Substitutions in an antibody Fv designed against FliT

The site on the flagellar protein FliT from Dickeya chrysanthemi posed a problem of mixed chemistry. Its helices displayed leucines, isoleucines and aromatic rings alongside glutamates and glutamines, so a binder had to cover greasy surface without stranding polar groups away from water. Every structure and binding outcome here came from computation, not from experiment.

Target sequence: MENLSPLLIEYQGLLKLIRNIKAMALNGLWDDVVEQEIVYIQSIERISQINVPANIPSTVQLQFRQLLQDILDTESQVKELLQNRMQELAVLIQQSQNQKSINNTYAEFSDDILPGKPQP

Starting Fv: VH: QVQLVQSGAEVKKPGASVKVSCKASGYIFLAFAINWVRQAPRQGLEWMGMINLYSGSTRYAQKFKDRVTMTRDTSTSTVYMELSSLRSEDTAVYYCARMIMFLGRPLGIDYWGQGTLVTVSS VL: DIVMTQTPLSLSVTPGQPASISCRSSESLLGSFGFYSLYWYLHKPGQPPQLLIYLASKRFSGVPDRFSGSGSGTDFTLKISRVEAEDVGVYYCMQGLQYPLTFGGGTKVEIK

Predicted structure:
């Protein structure tokens, strides 16, 4: 029977990665979140290419099912945190666009102020 | 090795149903999703839907929503696609294909079954 | 639905010469992580489709390095630097950004 330790280590690593991403998101470390999501995708791609024997013992199957549950639950929490962040950014972008519109309006009135003249 | 082995070819009459099986091996079955894609004669590839193998949740293309059912049996690592109310235009090769998922979204289809020819004729 | 448009519809290529296939999407395929959700498949006669390129530019395991993908936004290209006899078949692009997953119409590559 082939040794399944490399596959188990890979899934355990995936769980550790997604938990780290969750922690970074909870702490507002969004640049780190983006970097680690790339690493996470690369790990998924690598794991997807690992050949798995057909007759896995039931105790090992239970370990993988438990790991998958934890990974998927943590992914769901990260997804929610990302959705909240995206909504937060959308509000900030709209506020910045509104300020630019106001500034452009007042800039036209600023053309009435000649260079070098004191203002009140 | 990752393998998706499908049931054999079928000949059906209009109005009947067909159920195609897809047995997966070589990977952790529950960690992925399975898509169904068909190709009618002289046509391109057409996505029919998918099933998330962990949750059993499905998503169907609108064209097939009322006629297709996808199920899985986790104890046998097998996925089923049933298409009802068959018409002659349902004559096609039907493929199951493994999909990598990330945050509940597709990340790509990588391995395909050998295909199952379904012929619908009167 | 995202519409995928491939050009050309067919290519007749002298062995050893390059080939280039274009795929255009009706919407940007940029995902939330900076990757383009665009995939290239080869459907050889008598075989199931096989993945060549994922995420627009990454070669799948076992795919020869004469295959390369590039592009961004809505415009993507598959290049074969030197076409070989085994490359004959129909090439499809696919978007995986949103459901339903949609394929391009295909490009048939033949040896002349």
């Amino acid at each position: 029977m082939e040794n399944l330790s490399p596959l188990l280590i890979e899934y355990q690593g995936l769980l550790k990665l997604i938990r780290n991403i969750k922690a970074m998101a909870l702490n507002g470390l969004w640049d780190d979140v983006v970097e680690q999501e790339i690493v996470y995708i690369q790990s998924i791609e690598r794991i997807s290419q690992i050949n798995v024997p057909a007759n896995i013992p039931s105790t090992v199957q239970l370990q993988f099912r438990q790991l998958l549950q934890d990974i998927l639950d943590t992914e769901s929490q990260v997804k929610e945190l990302l959705q909240n962040r995206m909504q937060e950014l959308a509000v900030l972008i709209q506020q910045s666009q509104n300020q630019k519109s106001i500034n452009n309006t007042y800039a036209e009135f600023s053309d009435d102020i000649l260079p070098g003249k004191p203002q009140p | 090795q990752v393998q998706l082995v499908q049931s054999g070819a079928e000949v059906k009459k209009p109005g009947a149903s067909v159920k195609v099986s897809c047995k997966a091996s070589g990977y952790i079955f529950l960690a992925f999703a399975i898509n169904w894609v068909r190709q009618a004669p002289r046509q391109g590839l057409e996505w029919m839907g998918m099933i998330n193998l962990y949750s059993g949740s499905t998503r169907y293309a609108q064209k097939f929503k009322d006629r297709v059912t996808m199920t899985r049996d986790t104890s046998t690592s097998t996925v089923y696609m049933e298409l009802s109310s068959l018409r002659s235009e349902d004559t096609a090769v039907y493929y199951c294909a493994r999909m990598i998922m990330f945050l509940g979204r597709p990340l790509g289809i990588d391995y395909w079954g050998q295909g199952t020819l379904v012929t619908v004729s009167s | 639905d995202i519409v995928m448009t491939q050009t050309p519809l067919s290519l007749s290529v002298t062995p050893g010469q390059p080939a280039s296939i274009s795929c255009r999407s009706s919407e940007s395929l940029l995902g939330s992580f900076g990757f383009y959700s665009l995939y290239w498949y080869l459907h050889k006669p008598g075989q199931p489709p096989q993945l060549l390129i994922y995420l627009a530019s990454k070669r799948f395991s076992g795919v020869p390095d004469r295959f390369s993908g590039s592009g961004s936004g809505t415009d993507f290209t598959l290049k074969i630097s030197r076409v070989e006899a085994e490359d004959v078949g129909v090439y499809y692009c696919m978007q995986g950004l949103q459901y339903p997953l949609t394929f391009g119409g295909g490009t048939k590559v033949e040896i002349k």

Residues were numbered sequentially along each chain, without an antibody numbering scheme. Heavy and light denote the binder's chains. Each mutant was made from, and compared with, the best design up to that point, called the parent sequence.

When heavy I28L was put into the binder, predicted affinity for the target rose. In CDR-H1, the isoleucine had rested against a hydrophobic cluster of target L7, Y11, V52 and F64, and leucine met the same residues. The contacts therefore did not explain the gain, although leucine branches farther from the backbone and may have fitted the cluster more comfortably. This mutant became the parent sequence.

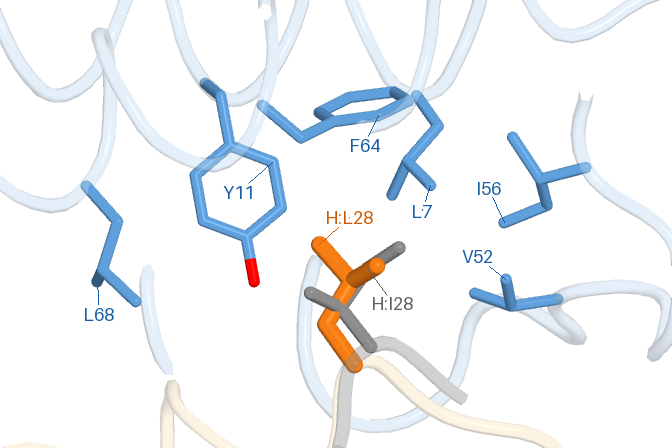
Heavy I28L is shown with target L7, Y11, V52 and F64, with the old side chain in gray, the new one in orange and target residues in blue. Here and below, any dashes link polar atoms that lie close in one sampled model; the text goes by what most predictions agree on, which may be fewer bonds.

Carrying heavy L28N, the binder formed a far weaker modelled interaction than the parent sequence did. Leucine had covered target L7, Y11, V52 and F64, whereas the mutant could not be placed reliably on the target. Asparagine is close to leucine in size, so the likely cost was bringing a polar amide into a largely nonpolar patch. Leucine stayed.

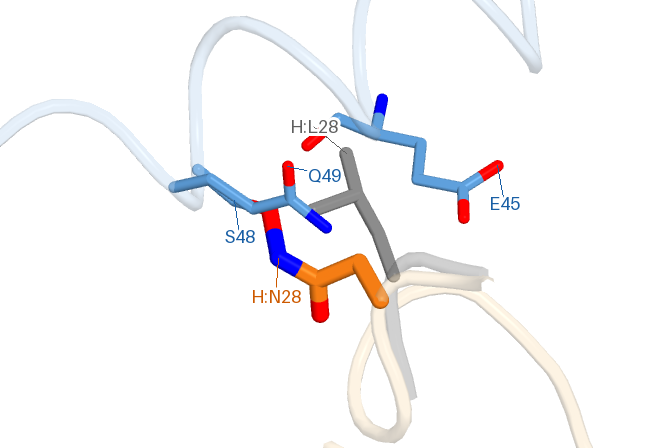
Heavy L28N is shown with target E45, S48 and Q49, with the old binder laid onto the new pose.

The heavy Y54Q mutant, set against the parent sequence, was a weaker predicted binder. This CDR-H2 tyrosine had lain across target L68, Q69 and L72 and hydrogen-bonded to Q69. Glutamine kept a bond to target Q69 and contact with L72 but no longer reached L68, and several contacts shifted elsewhere. The hydrogen bond apparently could not make up for the ring's broad surface, and the substitution was dropped.

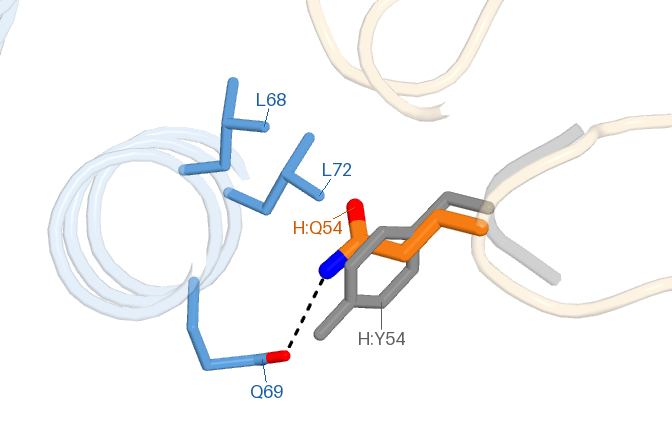
Heavy Y54Q is shown with target L68, Q69 and L72.

For predicted binding, heavy L30D together with heavy F102Y was severely detrimental. Heavy L30 in CDR-H1 had only grazed target R65 and L68, while heavy F102 in CDR-H3 had sat among target E37, Y40, I41 and I44. No trustworthy complex emerged. Either the new charge or the added hydroxyl could have been hard to accommodate, but their effects could not be separated, and neither was kept.

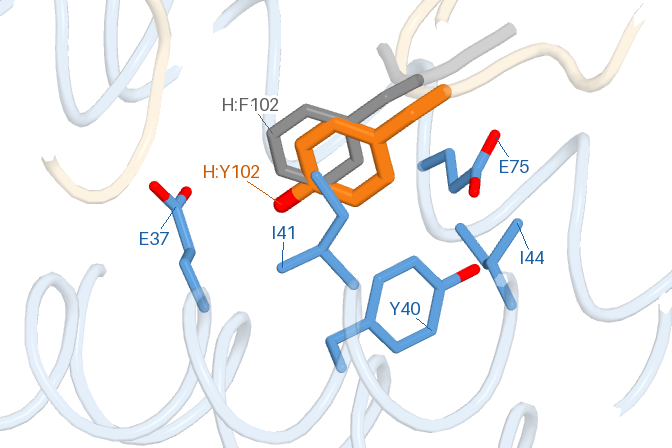
Heavy F102Y is shown with target E37, Y40, I41 and I44.

Heavy G26S with light F35W was predicted to be a large setback. Heavy G26 in CDR-H1 had shared a backbone-to-backbone hydrogen bond with target V52, and light F35 in CDR-L1 had covered target I38 and I41. The mutant's placement was uncertain. Serine may have disfavored a backbone shape open to glycine, or tryptophan may have been too bulky for the isoleucines. Both were discarded.

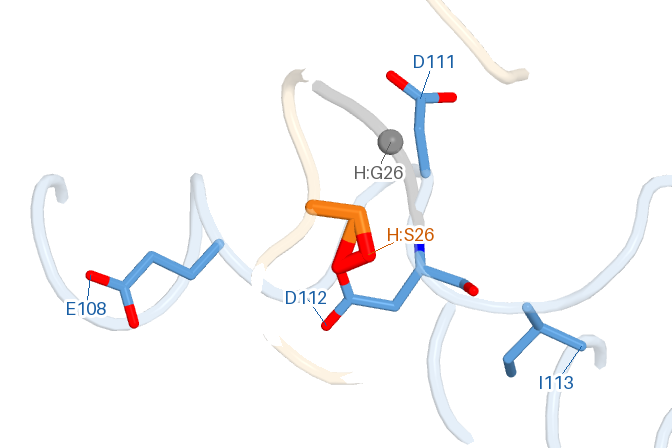
Heavy G26S is shown with target E108, D111, D112 and I113, with the old binder laid onto the new pose.

Once heavy L103A was made, the binder was expected to bind far worse. This CDR-H3 leucine had pressed against target E75, V78 and K79 while its backbone hydrogen-bonded to E75. With alanine, no dependable binding geometry was found. Alanine has the same backbone groups, which suggested that the larger side chain was needed to bury surface and seat the loop. Leucine was retained.

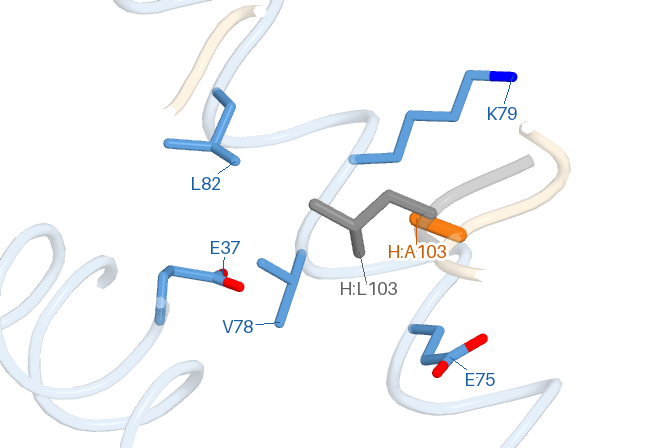
Heavy L103A is shown with target E75, V78 and K79.

When heavy Y54H was put into the binder, predicted affinity roughly held. Like tyrosine, histidine contacted target L68, Q69 and L72 and hydrogen-bonded to Q69. Its contrast with glutamine suggested that a flat ring, even a smaller and more polar one, suited this stretch of helix. With no clear gain, the parent sequence was unchanged.

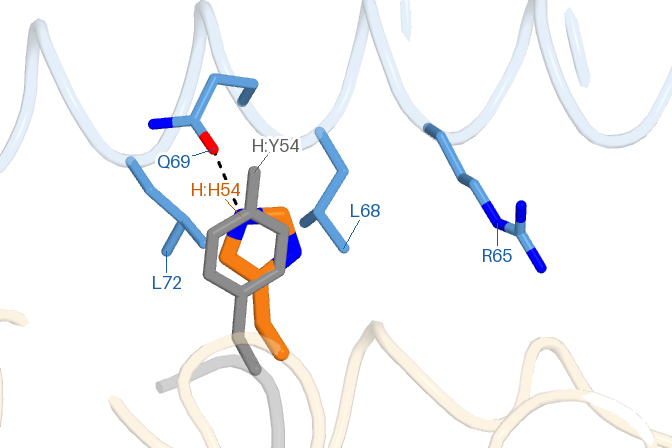
Heavy Y54H is shown with target R65, L68, Q69 and L72.

Carrying heavy F32N and heavy F102K, the binder formed a much weaker computed interaction than the parent sequence did. Heavy F32 in CDR-H1 had leaned on target S48, and heavy F102 on target E37, Y40, I41 and I44. Lysine might in principle have paired with target E37, but the model was too uncertain to show new contacts. Losing the CDR-H1 ring or placing a charge beside the isoleucines could each have hurt, and the pair was dropped.

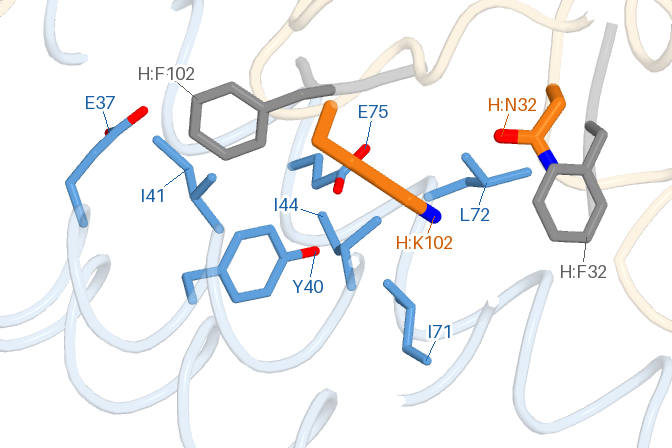
Heavy F102K and heavy F32N are shown with target E37, Y40, I41 and I44.

The light F60Y mutant, set against the parent sequence, was probably a weaker binder in the prediction. At this CDR-L2 position, packing against target Q49 gave way to a hydrogen bond with it, and heavy Y111 also lost its packing there. A hydroxyl must give up water to form such a bond, so the exchange may have been unprofitable despite contacts gained elsewhere. Phenylalanine stayed.

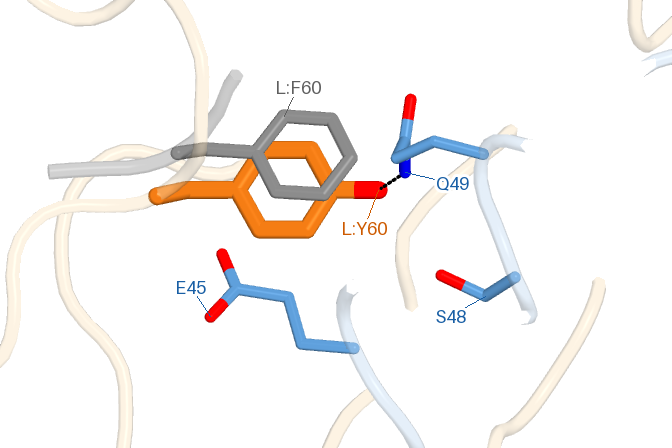
Light F60Y is shown with target E45, S48 and Q49.

For predicted binding, light F35Y was about neutral. The ring still covered target I38 and I41, and tyrosine added a hydrogen bond to target Q42. Among other shifts, heavy R59 reached target D111, while light Y54 lost its hydrogen bond to target E45. Gains and losses may have cancelled, and the parent sequence remained as it was.

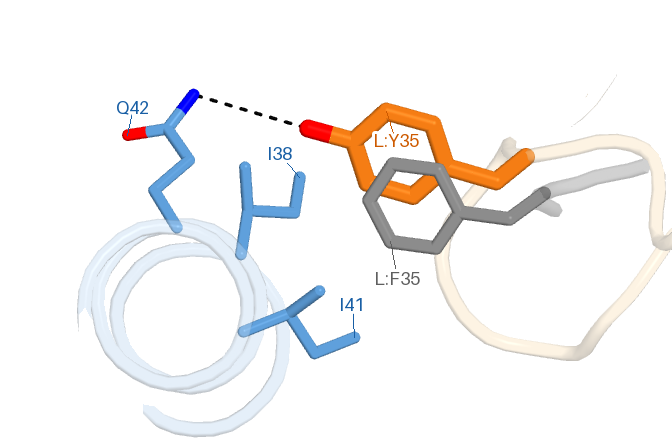
Light F35Y is shown with target I38, I41 and Q42.

Heavy Y54N was a predicted setback. Asparagine behaved like glutamine, hydrogen-bonding to target Q69 and touching L72 while giving up tyrosine's packing on L68 and Q69. Farther away, heavy L28 lost contact with target V52. Both amides had now fallen short where histidine had not, strengthening the inference that this position favored a ring. The mutant was set aside.

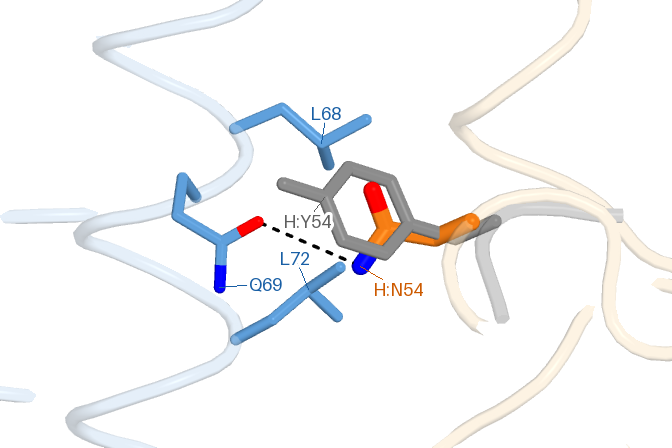
Heavy Y54N is shown with target L68, Q69 and L72.

Once heavy A31W was made, the binder was expected to bind about equally well. In the parent sequence this CDR-H1 alanine touched target L68, whereas tryptophan spread over target Y11, F64, L67, L68 and I71. Elsewhere, heavy R105 hydrogen-bonded to target Q119 but approached the like charge of target K79. That repulsion may have offset the added packing, though the contacts gave no firm explanation. Alanine was kept.

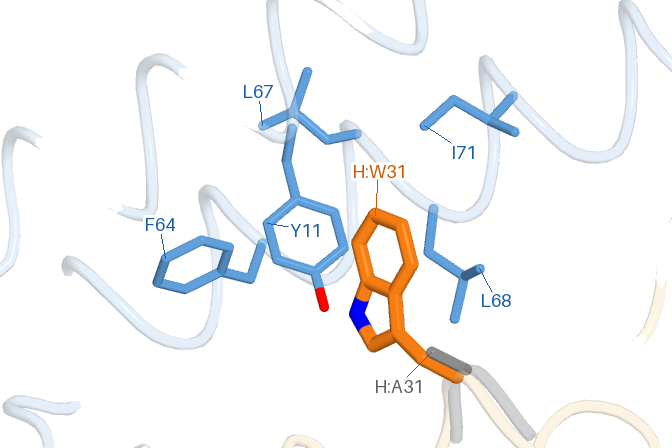
Heavy A31W is shown with target Y11, F64, L67, L68 and I71.

When heavy L103G and light F33G were put into the binder, predicted affinity fell sharply. The substitutions removed the leucine that met target E75, V78 and K79 and the CDR-L1 ring that met target E37 and L82, and no reliable arrangement was found. Glycine may also have loosened both loops. The loss agreed with the result for heavy L103A, but the share due to light F33G was unknown. Neither was carried forward.

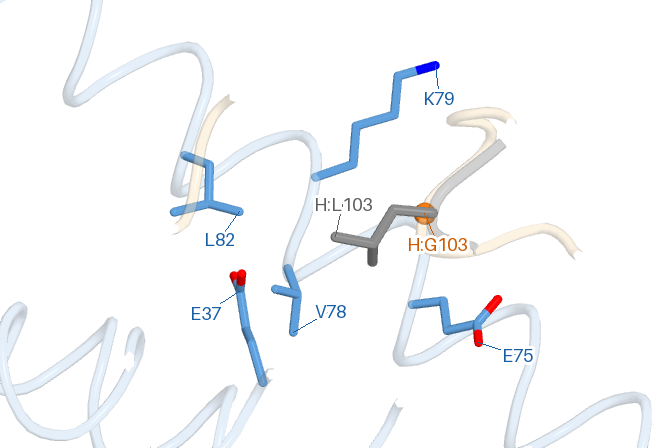
Heavy L103G is shown with target E37, E75, V78, K79 and L82.

Carrying heavy F102N, the binder formed a stronger modelled interaction than the parent sequence did. Phenylalanine had lain against target E37, Y40, I41 and I44. Asparagine still touched target Y40 and I44 and now hydrogen-bonded to E37. Giving that carboxylate a polar partner plausibly outweighed the lost packing, both here and between heavy Y54 and target L68. Tyrosine and lysine can also donate hydrogen bonds, but they are longer and had appeared only alongside other substitutions. This mutant became the parent sequence.

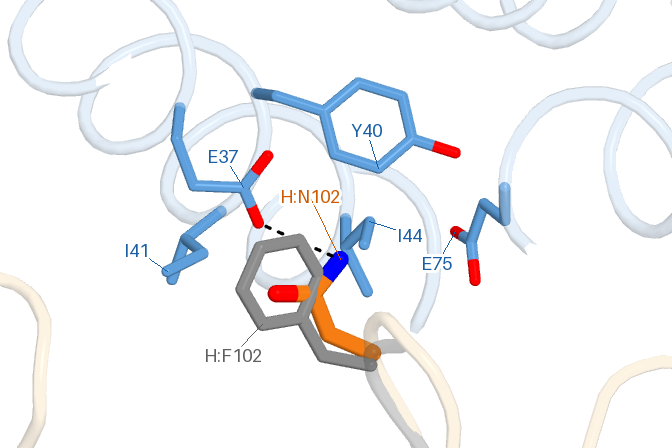
Heavy F102N is shown with target E37, Y40, I41 and I44.

The light K58Y mutant, set against the new parent sequence, was a weaker predicted binder. The CDR-L2 lysine had only brushed target E45, and tyrosine settled on target I38 instead. Heavy R105 gained a salt bridge to target E37, but heavy N102 lost contact with target I44. That loss, or the removal of a positive charge near target E45, may have outweighed the new contacts. Lysine stayed.

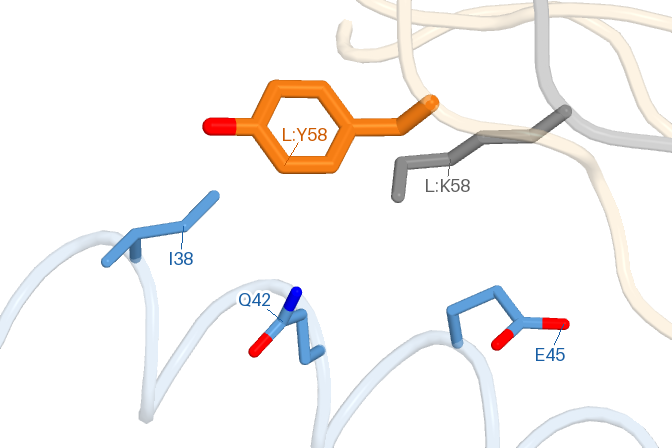
Light K58Y is shown with target I38, Q42 and E45.

For predicted binding, light F35Y combined with light F60Y was probably detrimental. Light Y35 kept contact with target I41 but lost I38. Light Y60 still lay against target Q49 and added a hydrogen bond to it, while heavy Y111 lost its own bond to that residue. The outcome resembled that of light F60Y alone, again suggesting a disturbance around target Q49. The pair was not adopted.

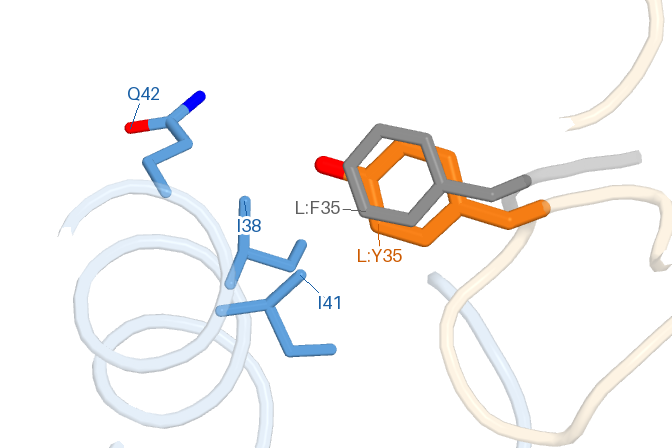
Light F35Y is shown with target I38, I41 and Q42.

Heavy Y54F with light F35Y was a predicted improvement. Heavy Y54 had touched target Q69 and L72 and hydrogen-bonded to Q69. Phenylalanine gave up that bond but lay along target R65, L68, Q69 and L72, while light Y35 preserved the contacts with target I38 and I41. Broader packing in CDR-H2 was a plausible cause, since light F35Y had been neutral in an earlier parent sequence. However, heavy Y54F was never tried alone, so the gain belonged to the pair. Both were kept.

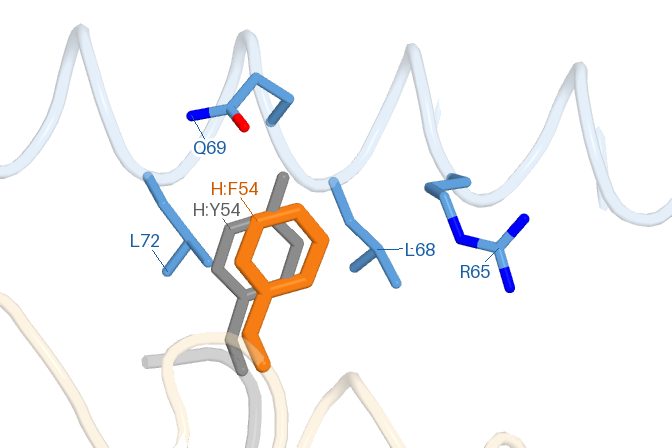
Heavy Y54F is shown with target R65, L68, Q69 and L72.

The best design overall carried heavy I28L, heavy Y54F, heavy F102N and light F35Y. It was predicted to bind far better than the starting Fv, and its interface was modelled with confidence.

Final Fv: VH: QVQLVQSGAEVKKPGASVKVSCKASGYLFLAFAINWVRQAPRQGLEWMGMINLFSGSTRYAQKFKDRVTMTRDTSTSTVYMELSSLRSEDTAVYYCARMIMNLGRPLGIDYWGQGTLVTVSS VL: DIVMTQTPLSLSVTPGQPASISCRSSESLLGSFGYYSLYWYLHKPGQPPQLLIYLASKRFSGVPDRFSGSGSGTDFTLKISRVEAEDVGVYYCMQGLQYPLTFGGGTKVEIK

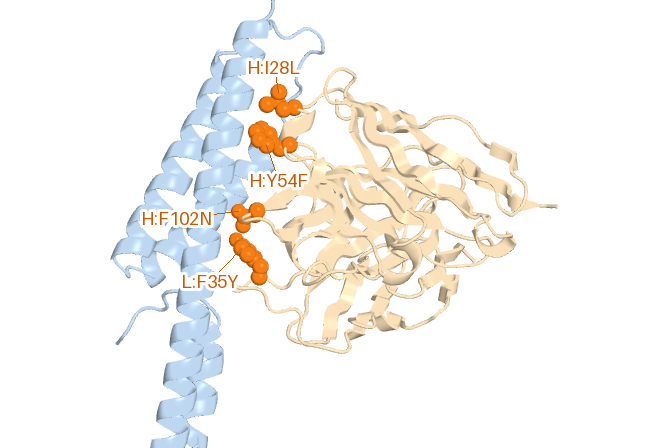
The whole final complex is shown with the target in pale blue, the binder in pale orange and the side chains that differ from the start as orange spheres.

Against this target, the predictions favored leucine at heavy 28, facing target L7, Y11, V52 and F64, and leucine at heavy 103, facing target E75 and V78. They favored a ring at heavy 54 along the helix bearing target L68 and L72, where a hydrogen bond appeared dispensable, and phenylalanine or tyrosine at light 35 over target I38 and I41. At heavy 102 they preferred a compact, neutral amide that could bond to target E37. Around these positions, the best model retained hydrogen bonds from heavy G26 to target V52, heavy R98 to target S48, heavy Y111 to target Q49 and light Y54 to target E45.

The predictions argued against shrinking heavy L103, placing amides at heavy 28 or 54, and putting tyrosine at light 58 or, less certainly, light 60. Extra bulk at heavy 31 earned no clear benefit. Added contact alone was a poor guide, and predicted binding appeared to depend more on matching each side chain's shape and polarity to the patch it faced.